User: Which surface of this MoaD family protein from Synergistales does the nanobody cover?

Target: MKVLFFATFRELAGRREDQAEASTVRELLEVLSRRYGRSFHDAVLKDGAMSDQVIVLVNGHHVAHLDGEETRLNPDDQVSIFPVIGGG

Starting nanobody: EVQLVESGGGLVQPGGSLRLSCTASGMILNILTIGWYRQAPGNQRELAATIYSPDGIVYADSVKGRFTISRDKNTVYLQMNSLKPEDTAVYYCHLLKIDEEEGVYQYWGQGTQVTVSS

Predicted complex (target, then binder):
């Protein structure tokens, strides 16, 4: 599927987009972490689970309102990755 | 900055109804989600209902058929019918706003108490 990186993830990945294959969101974050290294890993995963400091959208839908990190992914999906930043 | 102000909470008997409002101060563009979470004493905060862009609506299983979320401009409403003691909680307005350059901003209201008791 197509992966889009936003904000600080563009710096962590060194690019605005990539292509990857994974069955679930958690697996995708693991694949990308192996690809981009420790700084990317620490931004998206904590203790082997999806971090609460990352927002992942699948086709524009926040995965917290789907199946979370176990949300299934298809080859035609578009995944967008954002950091959580301030606010109230 | 965005500020969220809730109102409409109160004390009601089982089977009763309440309507919560949340108004966002300021102009809000690029809303990803806006909705309601709730927290009963001693429990974790949990989703009750949310609207996400473009037109998706999600309800927690425990409130389906009894609660209705709606939005009019900068105000989101939660119509709560057939209220049960188990619905007693502080209800928090919650908003996520996307910025492609900075990330996702998260905002919480101060909360409004809903108490359902006989």
């Amino acid at each position: 599927m197509k992966v889009l990186f936003f904000a600080t993830f563009r710096e962590l990945a060194g690019r605005r987009e990539d292509q990857a294959e994974a069955s679930t969101v958690r697996e995708l974050l693991e694949v990308l972490s192996r690809r981009y290294g420790r700084s990317f890993h620490d931004a998206v995963l904590k203790d082997g689970a999806m971090s609460d400091q990352v927002i992942v959208l699948v086709n524009g839908h926040h995965v917290a309102h789907l199946d979370g990190e176990e949300t299934r992914l298809n080859p035609d999906d578009q995944v967008s990755i954002f950091p959580v930043i301030g606010g109230g | 900055e965005v500020q969220l102000v809730e109102s409409g909470g109160g004390l009601v008997q089982p089977g009763g109804s309440l309507r919560l409002s949340c108004t966002a101060s300021g102009m809000i563009l690029n809303i990803l989600t806006i909705g309601w979470y709730r927290q009963a004493p001693g429990n974790q905060r949990e989703l009750a209902a949310t609207i996400y862009s473009p037109d998706g609506i999600v309800y927690a299983d425990s409130v389906k058929g009894r609660f209705t979320i709606s939005r009019d401009k900068n105000t989101v409403y939660l119509q709560m019918n057939s209220l049960k003691p188990e619905d007693t909680a502080v209800y928090y307005c919650h908003l996520l706003k996307i910025d492609e350059e900075e990330g996702v901003y998260q905002y919480w209201g101060q909360g409004t108490q809903v108490t359902v008791s006989s």

Reply: It covers strands carrying the target's F6, I55, L57 and F82 through I85, plus a neighboring patch with H61, H62 and H65. The binder's CDR3 pairs backbone to backbone with target A7, P83 and I85 and reaches toward the glycine tail, while CDR2 and framework residues meet the histidines. Numbering is sequential along each chain, with no antibody scheme. Every structure and binding effect here is computed, not measured.

User: Taking that nanobody as the incumbent, what does G103Q/Y107F do?

Reply: The predicted effect is strongly negative. In CDR3, G103 grazes target A7, F82, P83 and I85, and Y107 rests on target G87 and G88. The variant has no reliable pose. Glutamine may crowd a spot that suits glycine, though the changes aren't tested separately.

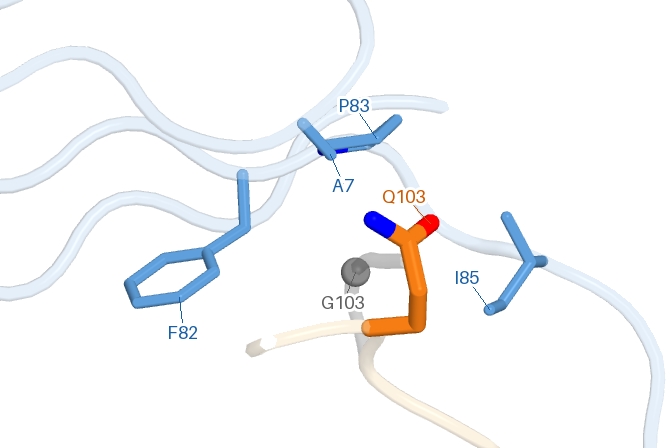
G103Q overlaid on the earlier pose, with the old side chain gray, the new one orange, and target A7, F82, P83 and I85 blue. Dashes in these pictures mark polar contacts in a single prediction; the description keeps to bonds found in a majority of the models.

User: What about E101F/G103D?

Reply: This is predicted to weaken binding greatly, leaving no dependable pose. Phenylalanine cannot reproduce E101's salt bridge to target R10, and aspartate brings a charge close to nonpolar target residues. Either could be responsible.

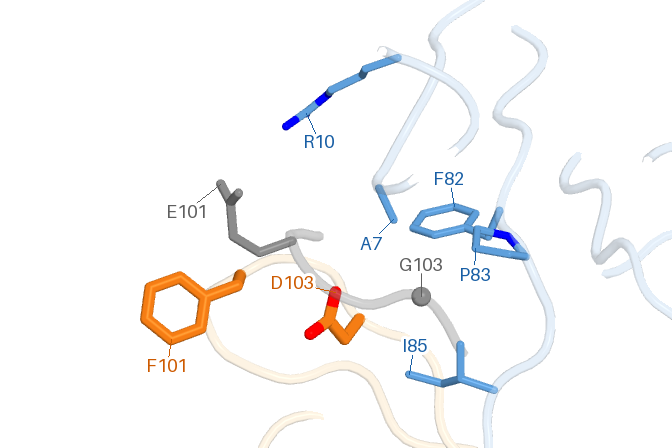
E101F/G103D overlaid on the earlier pose, near target A7, R10, F82, P83 and I85.

User: And E102R/Y107F?

Reply: The predicted effect is positive, and this becomes the incumbent. Arginine, like the glutamate before it, only brushes target A7, P83 and I85. F107 loses tyrosine's steady contact with the tail, and binder W108 trades its backbone hydrogen bond to target G88 for packing. These contacts don't explain the gain, but Y107F's presence here points to G103Q as the problem in round one.

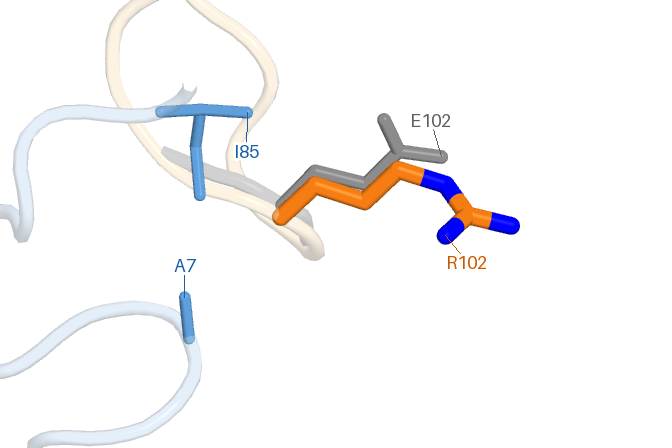
E102R beside target A7 and I85.

User: How does T33K/Y52H/G103I fare?

Reply: Predicted binding is much weaker, and the binder cannot be placed confidently. In the incumbent, CDR2's Y52 packs against target H61 and H65 and hydrogen-bonds to H65 and the H62 backbone. Histidine probably lacks the reach for that. However, lysine also adds bulk where CDR1's T33 skims target H65, and G103 is replaced too.

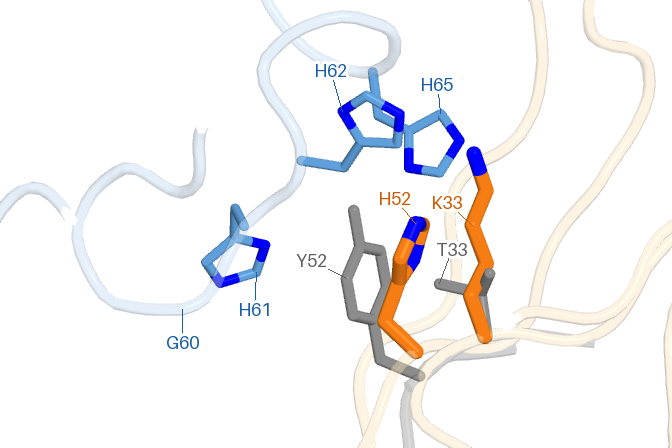
T33K/Y52H overlaid on the earlier pose, with target G60, H61, H62 and H65.

User: What happens with T33S/L96W/G103N?

Reply: The predicted effect is heavily negative, with no credible pose. CDR3's L96 lies against target H62, where tryptophan may be too large. Serine only trims a marginal contact with target H65, so the added bulk at 96 or 103 seems the likelier cause.

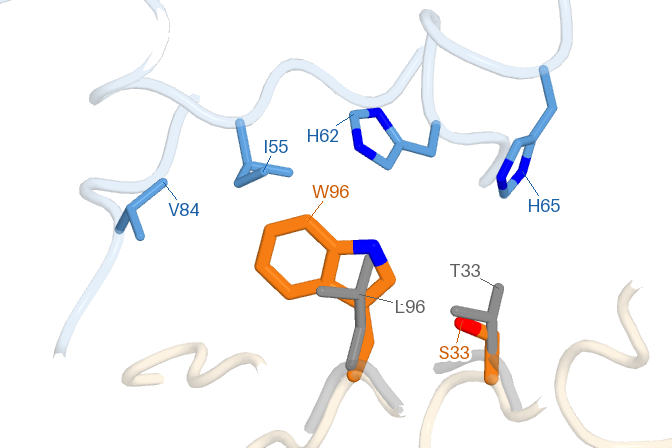
T33S/L96W overlaid on the earlier pose, with target I55, H62, H65 and V84.

User: And T33S/D55N?

Reply: The pair is predicted to weaken binding. S33 still skims target H65, and binder position 55, in CDR2, has no lasting contact before or after. Farther away, E101's salt bridge to target R10 and W108's packing on target G88 disappear. Those losses might account for the decline, though their link to the changes is unclear.

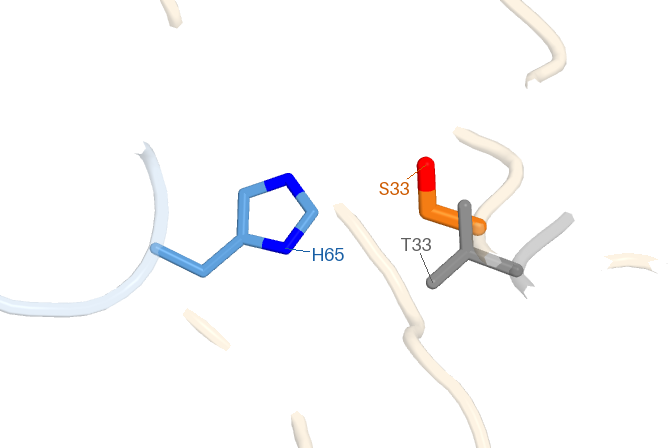
T33S next to target H65.

User: What does E101V/Q106S do?

Reply: It has a large negative predicted effect, and no trustworthy pose emerges. Valine cannot pair with target R10 as glutamate does, while Q106 only lightly touches target I85, G87 and G88. The lost charge is a plausible cause, but serine may contribute.

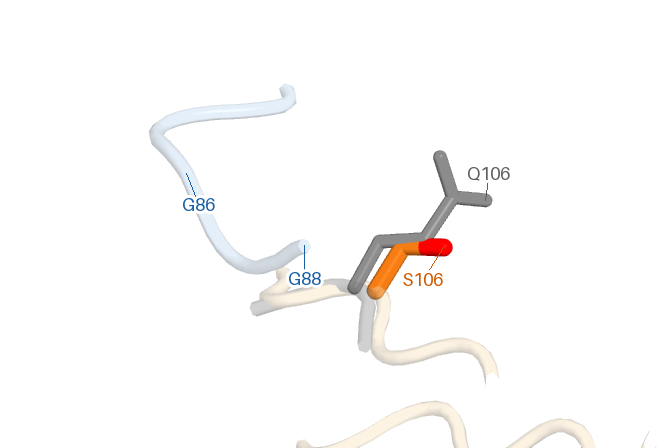
Q106S near target G86 and G88.

User: How about E101W/G103F?

Reply: Binding is predicted to weaken sharply, without a convincing pose. Tryptophan removes the acid facing target R10, and phenylalanine needs room where glycine sits beside target F82, P83 and I85. The target's nonpolar surface apparently doesn't make up for those costs.

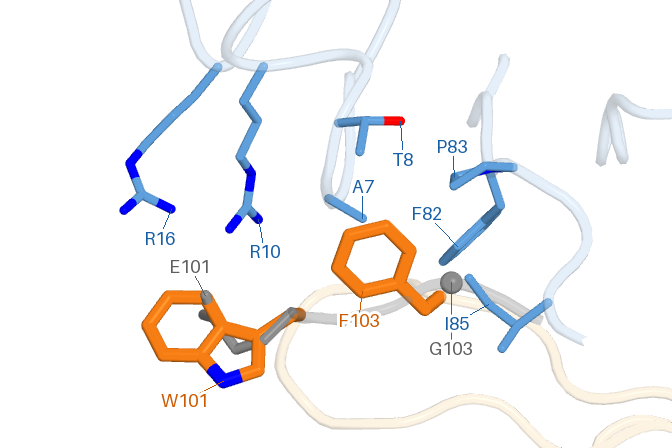
E101W/G103F overlaid on the earlier pose, with target residues including A7, R10, F82 and I85.

User: What comes of L32Y/I98M/G103D?

Reply: The predicted effect is very negative, and the pose is unresolved. In the incumbent, CDR1's L32 packs on target L57 and CDR3's I98 on target F82. Both changes reshape these hydrophobic contacts, but with G103 also replaced, the round says little about either.

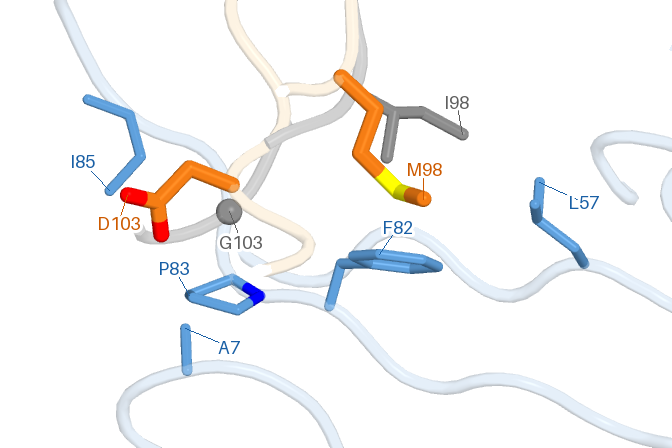
I98M/G103D overlaid on the earlier pose, with target A7, L57, F82, P83 and I85.

User: And L29F/P54K/D55N?

Reply: These changes are predicted to strengthen binding, and all carry forward into the new incumbent. Binder N55 now packs against target H61, where aspartate had no steady contact. Positions 29 in CDR1 and 54 in CDR2 stay clear of the target. Since D55N made no such contact alongside T33S, replacing the proline may let the loop settle differently, though no single change can take the credit.

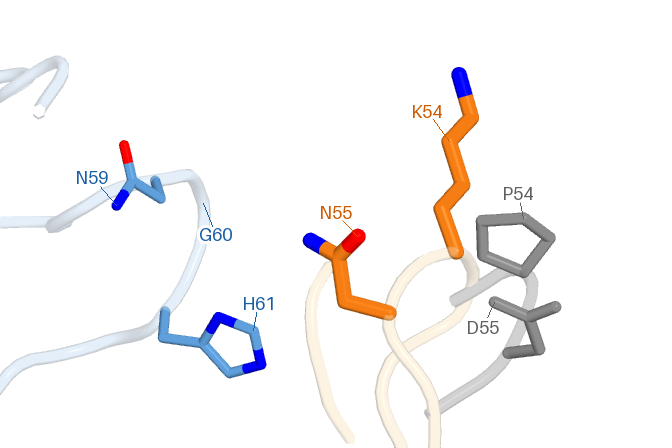
P54K/D55N with the old binder laid onto the new pose, near target N59, G60 and H61.

User: What is the outcome for I98P/D99Q/E101R?

Reply: Predicted binding falls steeply, and no pose is well supported. Proline replaces I98's packing on target F82 and restricts the backbone, next to D99, which just grazes F82. E101 only brushes target A7 in this incumbent's model, but arginine there could be repelled by target R10. The causes can't be separated.

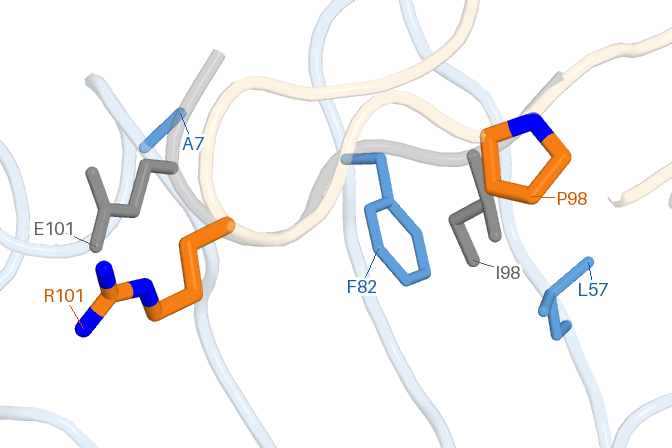
I98P/E101R with target A7, L57 and F82.

User: What about E100S/Y105H?

Reply: The predicted effect is negative, although the contacts persist. S100 keeps the packing on target F6 and the backbone hydrogen bond to target A7, and H105 still lies on target I85. Smaller side chains may cover these nonpolar residues less fully, but the contacts themselves don't explain the decline.

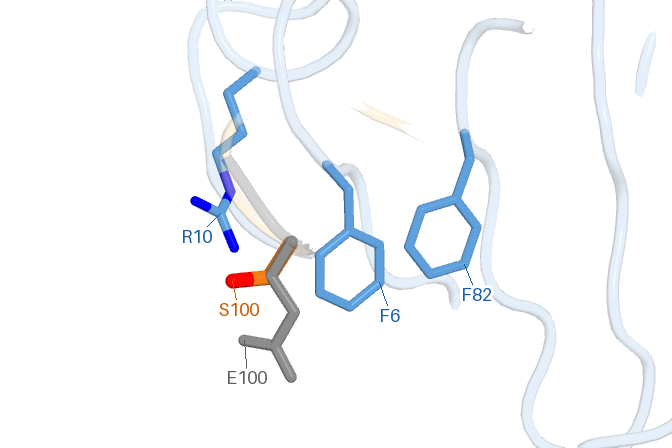
E100S with target F6, R10 and F82.

User: How does V58I/R102E compare?

Reply: The predicted effect is about neutral, so the incumbent stays. In CDR2, isoleucine turns a glancing contact with target H65 into packing. Position 102 brushes target A7, P83 and I85 with either charge. Unless the changes offset each other, neither matters much.

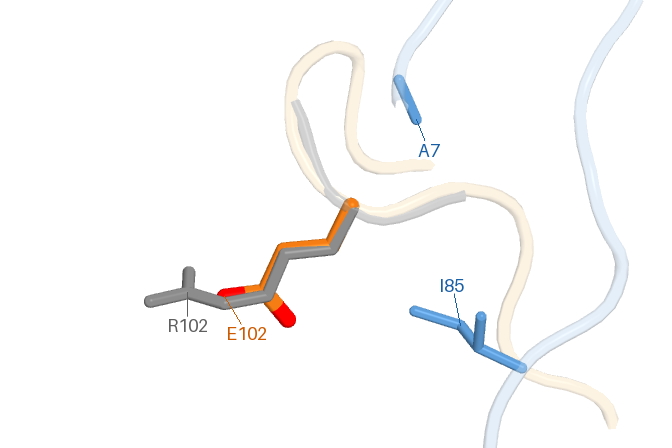
R102E near target A7 and I85.

User: And G103E/F107Y?

Reply: This is predicted to weaken binding severely, with no reliable placement. F107 rests on target G87 in the incumbent, and tyrosine simply restores the starting residue, which was compatible with the pose. Suspicion therefore falls on glutamate at 103, beside target A7, F82, P83 and I85. Glycine may be needed for its small size or for the backbone angles it allows.

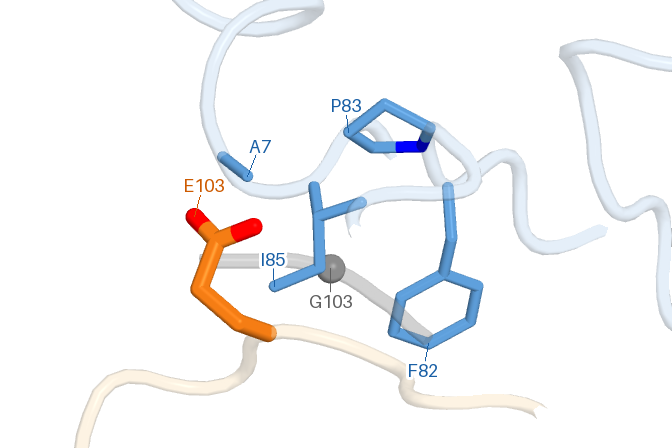
G103E overlaid on the earlier pose, with target A7, F82, P83 and I85.

User: What does S53D/V104I do?

Reply: It is predicted to strengthen binding and becomes the incumbent. Like valine, CDR3's I104 packs on target I55 and F82 and makes backbone hydrogen bonds with target P83 and I85. Its extra carbon may fill this hydrophobic spot better while keeping a branched shape suited to strands. CDR2's position 53 has no steady contact either way, but an indirect contribution is possible.

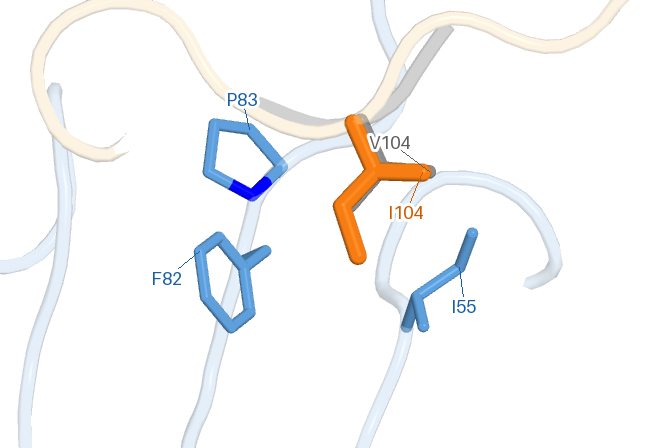
V104I against target I55, F82 and P83.

User: How about Y52H/I104Q?

Reply: The predicted effect is strongly negative, and the pose becomes uncertain. Glutamine puts a polar amide where isoleucine meets target I55 and F82, and histidine gives up the hydroxyl and reach that Y52 brings to the target's histidines. Both sides of the interface are altered, so either change could dominate.

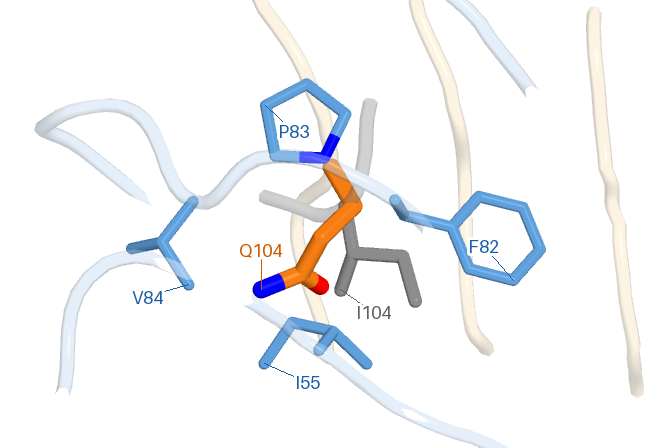
I104Q with target I55, F82, P83 and V84.

User: And Y52S/G103I?

Reply: Binding is predicted to be far weaker, with the nanobody in a different pose. S52 touches target H65 but loses tyrosine's packing on target H61 and its hydrogen bonds. I103 has no steady target contact. The shift would fit a lost anchor in CDR2, crowding in CDR3, or both.

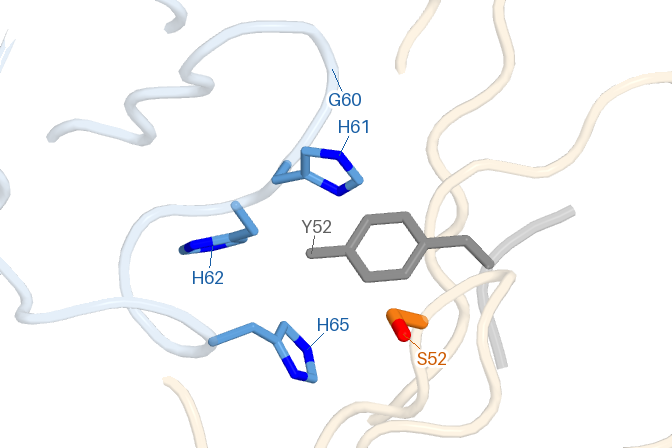
Y52S with target G60, H61, H62 and H65.

User: What happens with Y52T/D99I?

Reply: A large negative effect is predicted, with no dependable pose. Threonine has a hydroxyl but is probably too short to span target H61, H62 and H65 as tyrosine does. D99 only grazes target F82, so losing Y52 is the likelier cause, although isoleucine could disturb CDR3.

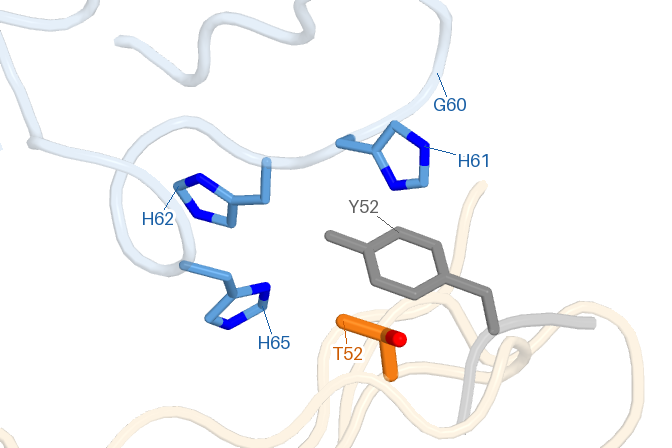
Y52T with target G60, H61, H62 and H65.

User: Which design is best overall?

Reply: It is the incumbent carrying L29F/S53D/P54K/D55N/E102R/V104I/Y107F. It is predicted to bind far better than the starting nanobody, and its modelled interface is moderately confident.

Final nanobody: EVQLVESGGGLVQPGGSLRLSCTASGMIFNILTIGWYRQAPGNQRELAATIYDKNGIVYADSVKGRFTISRDKNTVYLQMNSLKPEDTAVYYCHLLKIDEERGIYQFWGQGTQVTVSS

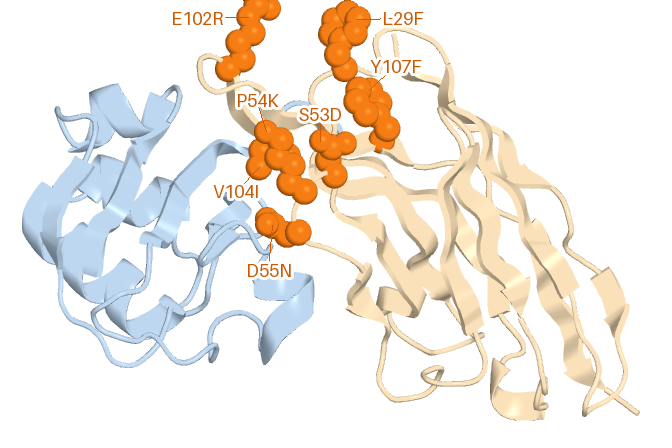
The whole final complex, with the target pale blue, the binder pale orange, and side chains that differ from the start as orange spheres.

User: So what does this target want from a binder?

Reply: The predictions favor a CDR3 that pairs with the target's backbone and covers its hydrophobic strands. Binder position 104 suits a branched nonpolar side chain, isoleucine in the best design, over target I55 and F82. Around it, binder L96 meets target I55, I98 meets F82, L32 meets L57 and Y105 meets I85. Binder E100 lies on target F6, and the acidic E101 pairs with target R10 in the final model.

At the histidine patch, they favor binder Y52, whose ring and hydroxyl provide both packing and hydrogen bonds. It is supported by binder N55 on target H61, and by Y37, L47 and T50 at target H65. Binder position 102 appears to tolerate either charge.

Above all, the predictions argue against any side chain in place of binder G103. They also disfavor shortening Y52, removing the acid at 101, or making 104 polar. Every variant with such a change is predicted to bind far more weakly, though each also carries other changes, so these lessons rest on patterns and chemistry rather than isolated tests.